Engineer: A loop arginine stands out at this site, facing acidic side chains of the binder. The target is D,D-heptose 1,7-bisphosphate phosphatase from Gammaproteobacteria: MNANKALFLDRDGVVNIDHGYVYEPEKFEFVPGVFQACKAFVDAGYKLIIVTNQSGIGRGYYNEADFNALTHWMIAQFNQHNVRVTDVYFCPHHPKNAQPNYLKECDCRKPAPGMLLQGIKEHNIDPAQSIMVGDKISDMQAASAASIATRVLVRSGQRFEMSVIESAHHVCDSLADLPHILLPQ

The starting design is a 66-residue minibinder: MKKIEEYDFLILEKLKNGFVRIYDEEGNLLDEDPDGTLPEDPITLEEAKEILRKRGISESNYVVRQ

Folding the sequences together gives this model.
Amino acid sequence: MNANKALFLDRDGVVNIDHGYVYEPEKFEFVPGVFQACKAFVDAGYKLIIVTNQSGIGRGYYNEADFNALTHWMIAQFNQHNVRVTDVYFCPHHPKNAQPNYLKECDCRKPAPGMLLQGIKEHNIDPAQSIMVGDKISDMQAASAASIATRVLVRSGQRFEMSVIESAHHVCDSLADLPHILLPQ
Amino acid sequence: MKKIEEYDFLILEKLKNGFVRIYDEEGNLLDEDPDGTLPEDPITLEEAKEILRKRGISESNYVVRQ
């Protein structure tokens, strides 16, 4: 049985513009070129998996139902562009600033690798053939802890210090650039 | 990242929803420091000011923008 390869994506700053605590479709703004880029990877045999910290849930600014509704809407937008999203993993916890049910030191909040490890297990993913795309050091650290071979930083989200660049194999402006860098011409 | 009180000047950027993020003068997000007290996530302006006050950072050493 052959293991699968995955394109693991952070959501905020990679898939959508990071406006902060985005939980409503009307405020969800796709990064330009995301559908085309994701389609290129899916067509090349990658499973597309989103892994996102969502501490706004734990902090009480929105709830899991809000996140689920937004996620279903987002997946429908991908489907309209013929892009299959294999799965979406999220972490609603925070170790210091959360309502009681969400207040904990968990294994899933990036930089911990739990969401990536769960995706790897559930979808039979080979991390040695897989890619993580994020906009923050915590994305790179989670990917490294999950043994994901290719780590990509994008500039479509938060700006990062020079030292963060050393944690990645590639740095590019957005997901739109990535097929040209990582896929056969 | 160095400790937040080691920065000469900070920018508290106000988001449309009224929350803020803390940046250095170059526009880099200051989302976690070695002490682990600065949250990655947006926080209220009052929460941000209290964190900075507790770290000994004077109001003359930061600005609230947008």

What can be said about the pair?

Analyst: That arginine is the target's R109, which forms salt bridges with binder E40 and D41. All structures and outcomes here are predictions, with no measured affinity behind them. Each mutant is compared with the parent sequence, meaning the best design so far.

Engineer: What does L15S do in the binder's first strand?

Analyst: It scores below the parent sequence. L15 only grazes target H19 and G20, yet with serine the binder cannot be placed reliably. Such light contact explains little, though leucine may also support the binder's own fold.

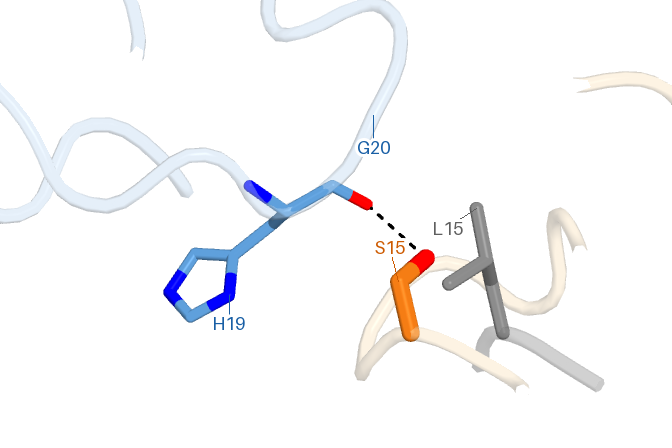
L15S near target H19 and G20, with the old side chain gray, the new one orange and target residues blue. The close-ups each come from a single predicted structure, whose polar contacts are dashed; the text goes by what most predictions agree on, which may be fewer bonds.

Engineer: And the loop substitutions T37S and P39D together?

Analyst: They bring a predicted gain, and this mutant becomes the parent sequence. P39 has no lasting partner, whereas D39 hydrogen-bonds to target H94 and forms a salt bridge with R109. Position 37 merely shifts from brushing target K96 to brushing N97. Elsewhere, binder E13 pairs with target R159 and binder E40 bonds to target N53, while binder Y7 loses its bond to target E161. The new acid plausibly helps, but the substitutions arrive together, so neither earns sole credit.

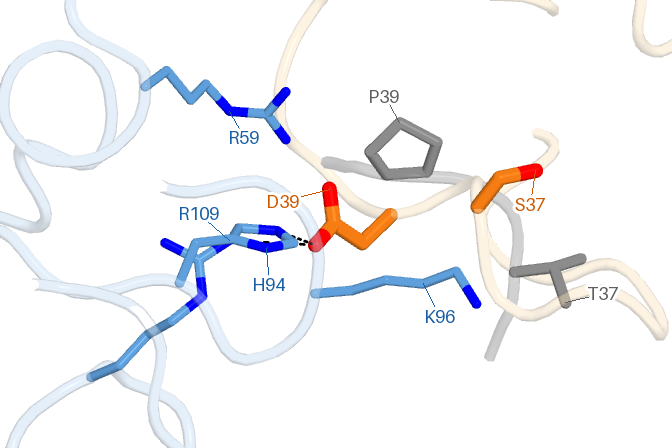
P39D and T37S, with target R59, H94, K96 and R109.

Engineer: How does P42K fare in the same loop?

Analyst: Predicted affinity is far lower. P42 rests against target Y21 and hydrogen-bonds to it through the backbone; the lysine mutant has no dependable binding mode. Proline probably both shapes the loop and offers a compact surface to the aromatic ring, which a flexible, charged chain would do poorly.

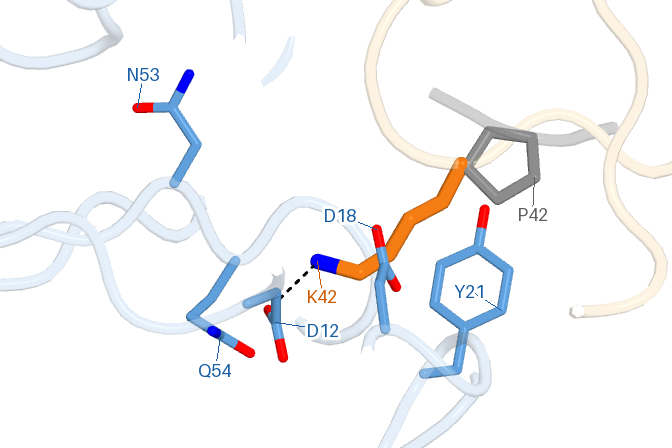
P42K, with target D12, D18, Y21, N53 and Q54.

Engineer: What about its neighbor, with D41W?

Analyst: That mutant is far inferior by the score. D41 hydrogen-bonds to target S55, lies against R59, and forms salt bridges with R59 and R109. With tryptophan, the binder's position becomes uncertain. A bulky neutral ring seems a poor replacement for a small acid between arginines.

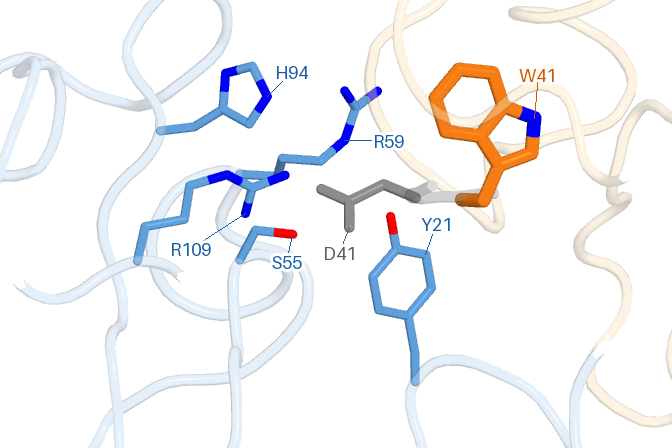
D41W, with target Y21, S55, R59, H94 and R109.

Engineer: What happens with D39K?

Analyst: It is predicted to destabilize the complex. K39 keeps neither the bond to target H94 nor the salt bridge with R109, and binder E40 loses its bond to target N53. This suggests that negative charge suits the spot beside R109, where lysine would be repelled.

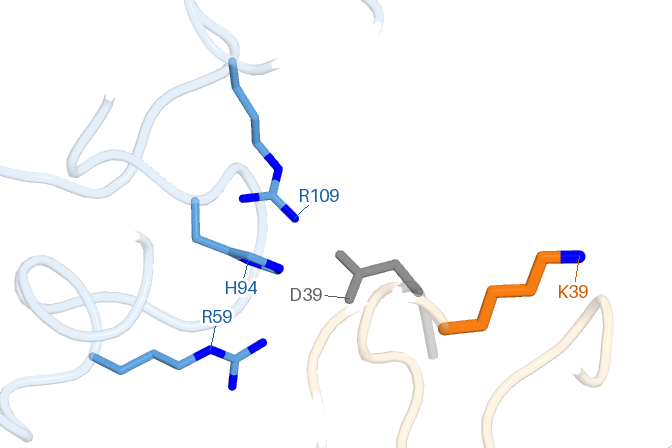
D39K, with target R59, H94 and R109.

Engineer: How do F19W and D35S do as a pair?

Analyst: They give a large predicted loss. F19, in the binder's second strand, nestles against target Y21 and Y61, while the backbone of loop residue D35 bonds to target K96. The mutant yields no trustworthy placement. Tryptophan may be too large for those tyrosines, but its effect cannot be separated from the serine's.

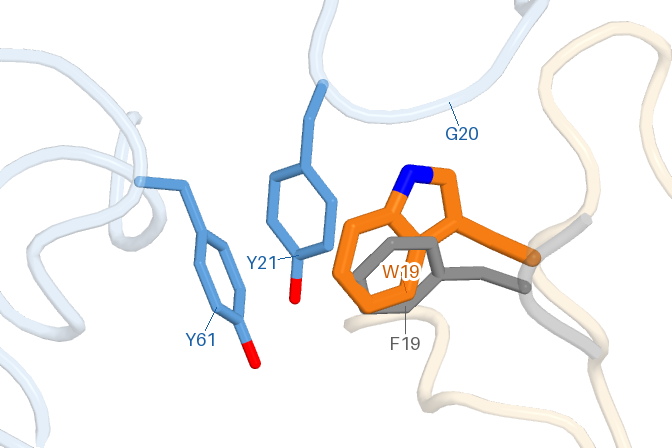
F19W, with target G20, Y21 and Y61.

Engineer: And L15I with S37D?

Analyst: The mutant is about level by the score, so the parent sequence stays. L15 now leans on target H19, whereas I15 only skims H19 and G20. Position 37 trades a faint touch on target N97 for one on K96. Binder R21 and L29 gain contact with target Q158, while binder N17 loses its bond to target G20. These shifts may offset each other.

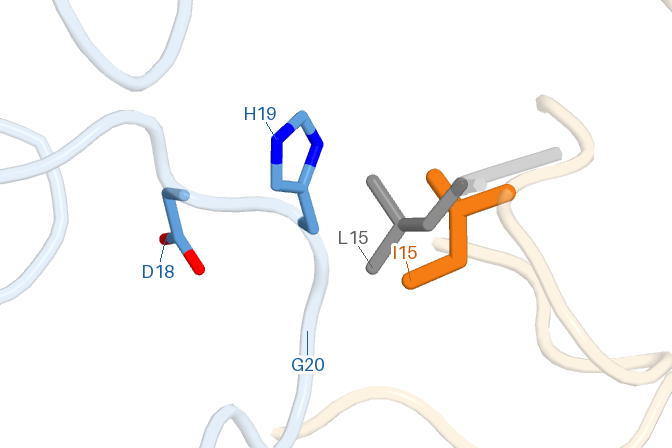
L15I, with target D18, H19 and G20.

Engineer: What is the result for F19P?

Analyst: It scores far below the parent sequence. The phenyl ring that meets target Y21 and Y61 is gone, and no reliable complex emerges. Proline also lacks the backbone NH used in strand pairing, so the fold may suffer too.

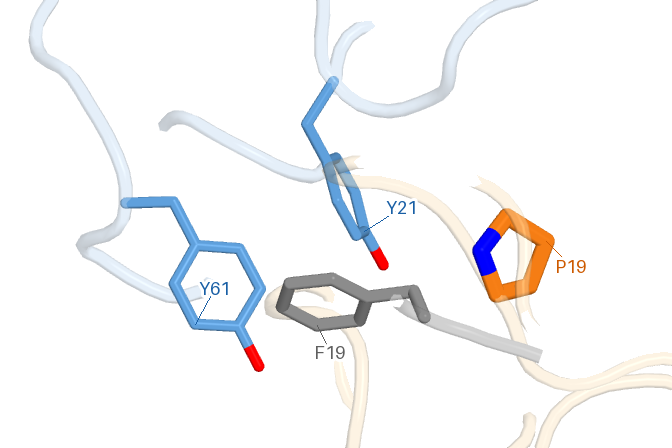
F19P laid onto the earlier design's pose, with target Y21 and Y61.

Engineer: And F19D?

Analyst: Predicted affinity is much lower, and the binder has no well-defined position. Aspartate presumably cannot replace the broad nonpolar contact with target Y21 and Y61, and burying its charge there would be costly.

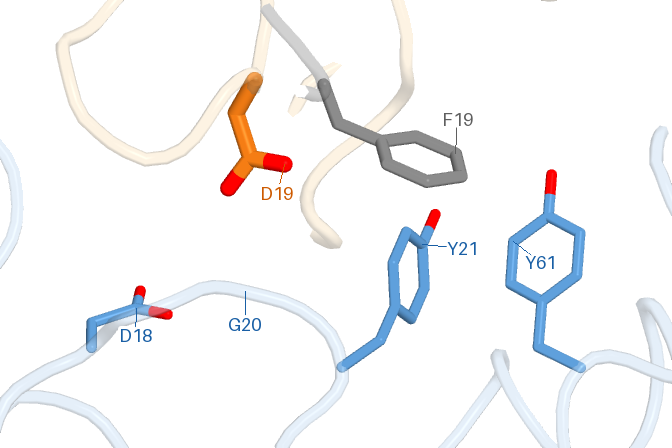
F19D, with target D18, G20, Y21 and Y61.

Engineer: How does D41R compare?

Analyst: It is predicted to destabilize the complex severely. No credible arrangement replaces the links from D41 to target S55, R59 and R109. Arginine would bring positive charge to an already positive patch. Together with the tryptophan result, this points to a need for a small acid.

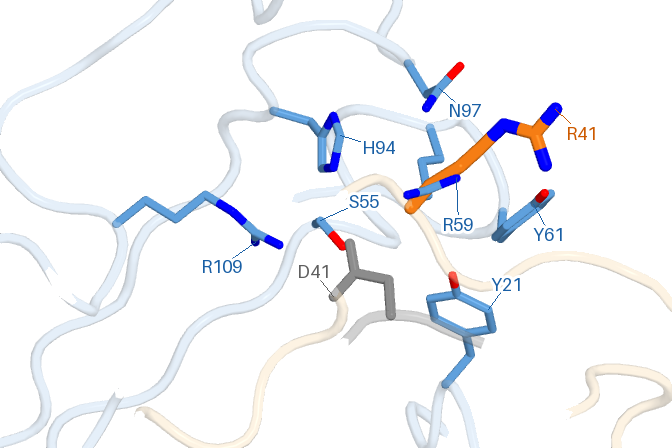
D41R laid onto the earlier design's pose, with target Y21, S55, R59, Y61, H94, N97 and R109.

Engineer: What comes of the loop substitutions N17Y and G36I?

Analyst: The mutant is inferior by the score. N17 sits against target G20 and hydrogen-bonds to its backbone; Y17 instead lies against target H19 and K27. G36 lightly touches target K96, while I36 has no consistent partner. Binder D41 also loses its packing against target R59, though binder R21 gains a bond to target Q158. The lost backbone bond or a stiffer loop could be responsible, and the pair leaves that open.

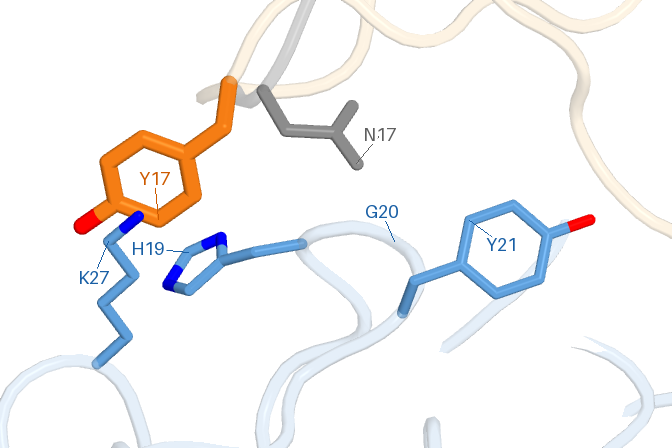
N17Y, with target H19, G20, Y21 and K27.

Engineer: What does F19I give?

Analyst: A large predicted loss, with no convincing placement of the binder. Isoleucine is hydrophobic and suits strands, so those properties alone appear insufficient. Across the substitutions here, the likeliest reading is that target Y21 and Y61 favor a flat ring of phenylalanine's size.

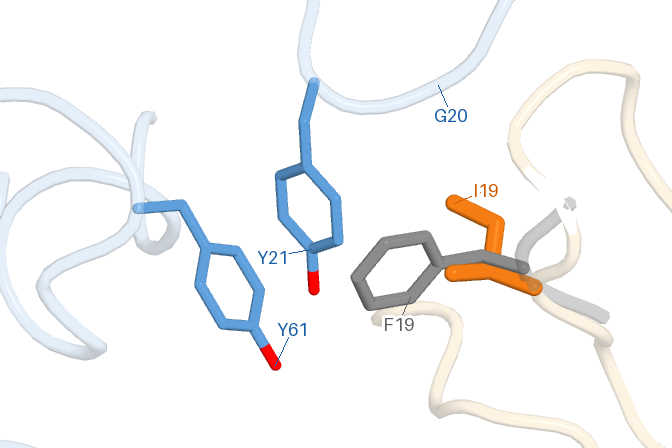
F19I, with target G20, Y21 and Y61.

Engineer: And E40M, in the acidic loop?

Analyst: It scores far below the parent sequence. E40 hydrogen-bonds to target N53 and S138 and lies along K136; with methionine, the complex is poorly defined. Methionine has similar reach but no carboxylate, so the polar tip probably matters.

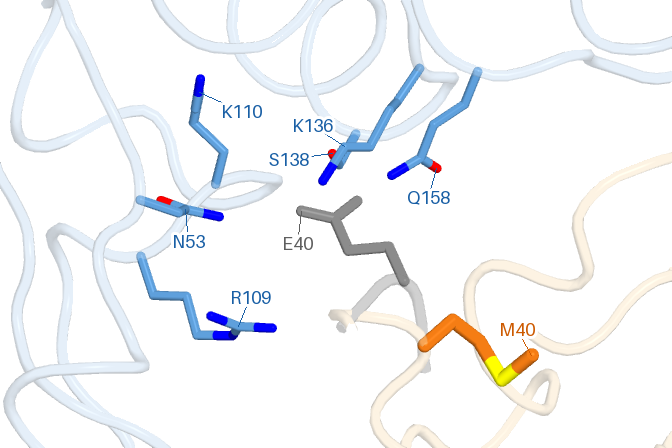
E40M, with target N53, R109, K110, K136, S138 and Q158.

Engineer: How does E32D turn out?

Analyst: Predicted affinity is higher, and the mutant becomes the parent sequence. Neither acid at this loop position keeps contact with the target. Elsewhere, binder N17 settles against target H19, and the backbone of binder G36 bonds to target N97. The shorter side chain may adjust the loop, but no direct contact explains the gain.

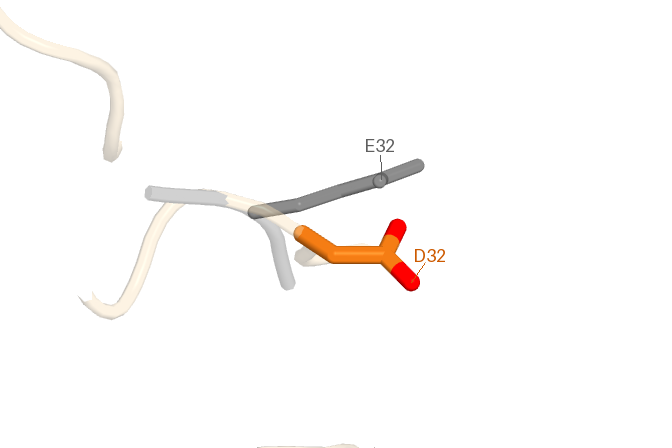
E32D, with no target residue close enough to be drawn.

Engineer: What about R21Y, in the binder's second strand?

Analyst: It is superior by the score and is carried forward. R21 forms a salt bridge with target D18 and rests against Q158. The new tyrosine hydrogen-bonds to D18, stays against Q158 and also meets target K136. Binder Y23 gains a bond to Q158, although the contacts that came with E32D disappear, as does the packing of binder E13 against target R159. The ring likely adds useful surface while keeping a partner for D18, without placing positive charge near K136.

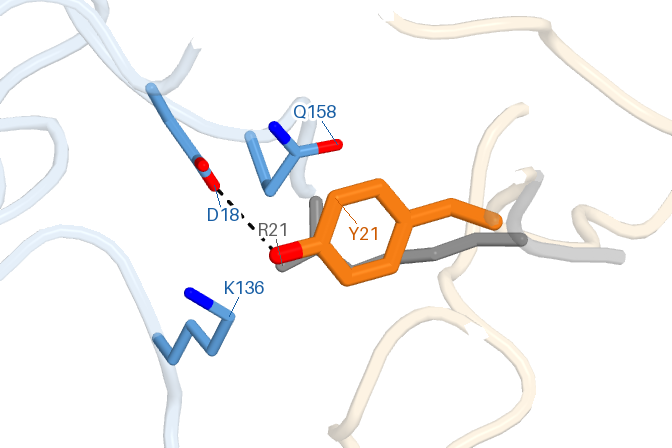
R21Y, with target D18, K136 and Q158.

Engineer: Which design comes out best overall?

Analyst: The one carrying E32D, T37S, P39D and R21Y. It scores far above the start, and its interface is predicted with confidence: MKKIEEYDFLILEKLKNGFVYIYDEEGNLLDDDPDGSLDEDPITLEEAKEILRKRGISESNYVVRQ

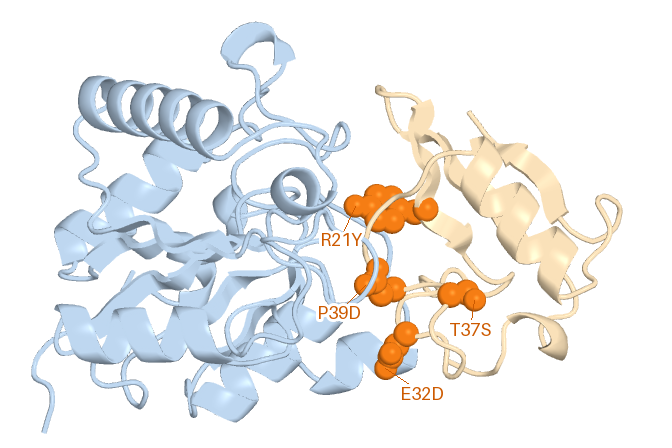
The whole final complex, with the target pale blue, the binder pale orange and side chains that differ from the start as orange spheres.

Engineer: So what does this target want from a binder?

Analyst: The predictions favor an acidic loop flanked by well-fitted rings. In the loop, binder D39 serves target H94 and R109, E40 reaches N53 and S138, and D41 engages S55, R59 and R109. Binder P42 meets target Y21, and binder F19 meets both that tyrosine and Y61. At binder position 21, tyrosine is preferred to arginine beside target D18, K136 and Q158.

Around the edge, the predictions support a hydrophobic residue at binder position 15 and aspartate at 32, and more tentatively keeping N17 and G36. They argue against positive charge at 39, 41 or 42, tryptophan at 41, methionine in place of the acid at 40, and giving up the phenyl ring at 19.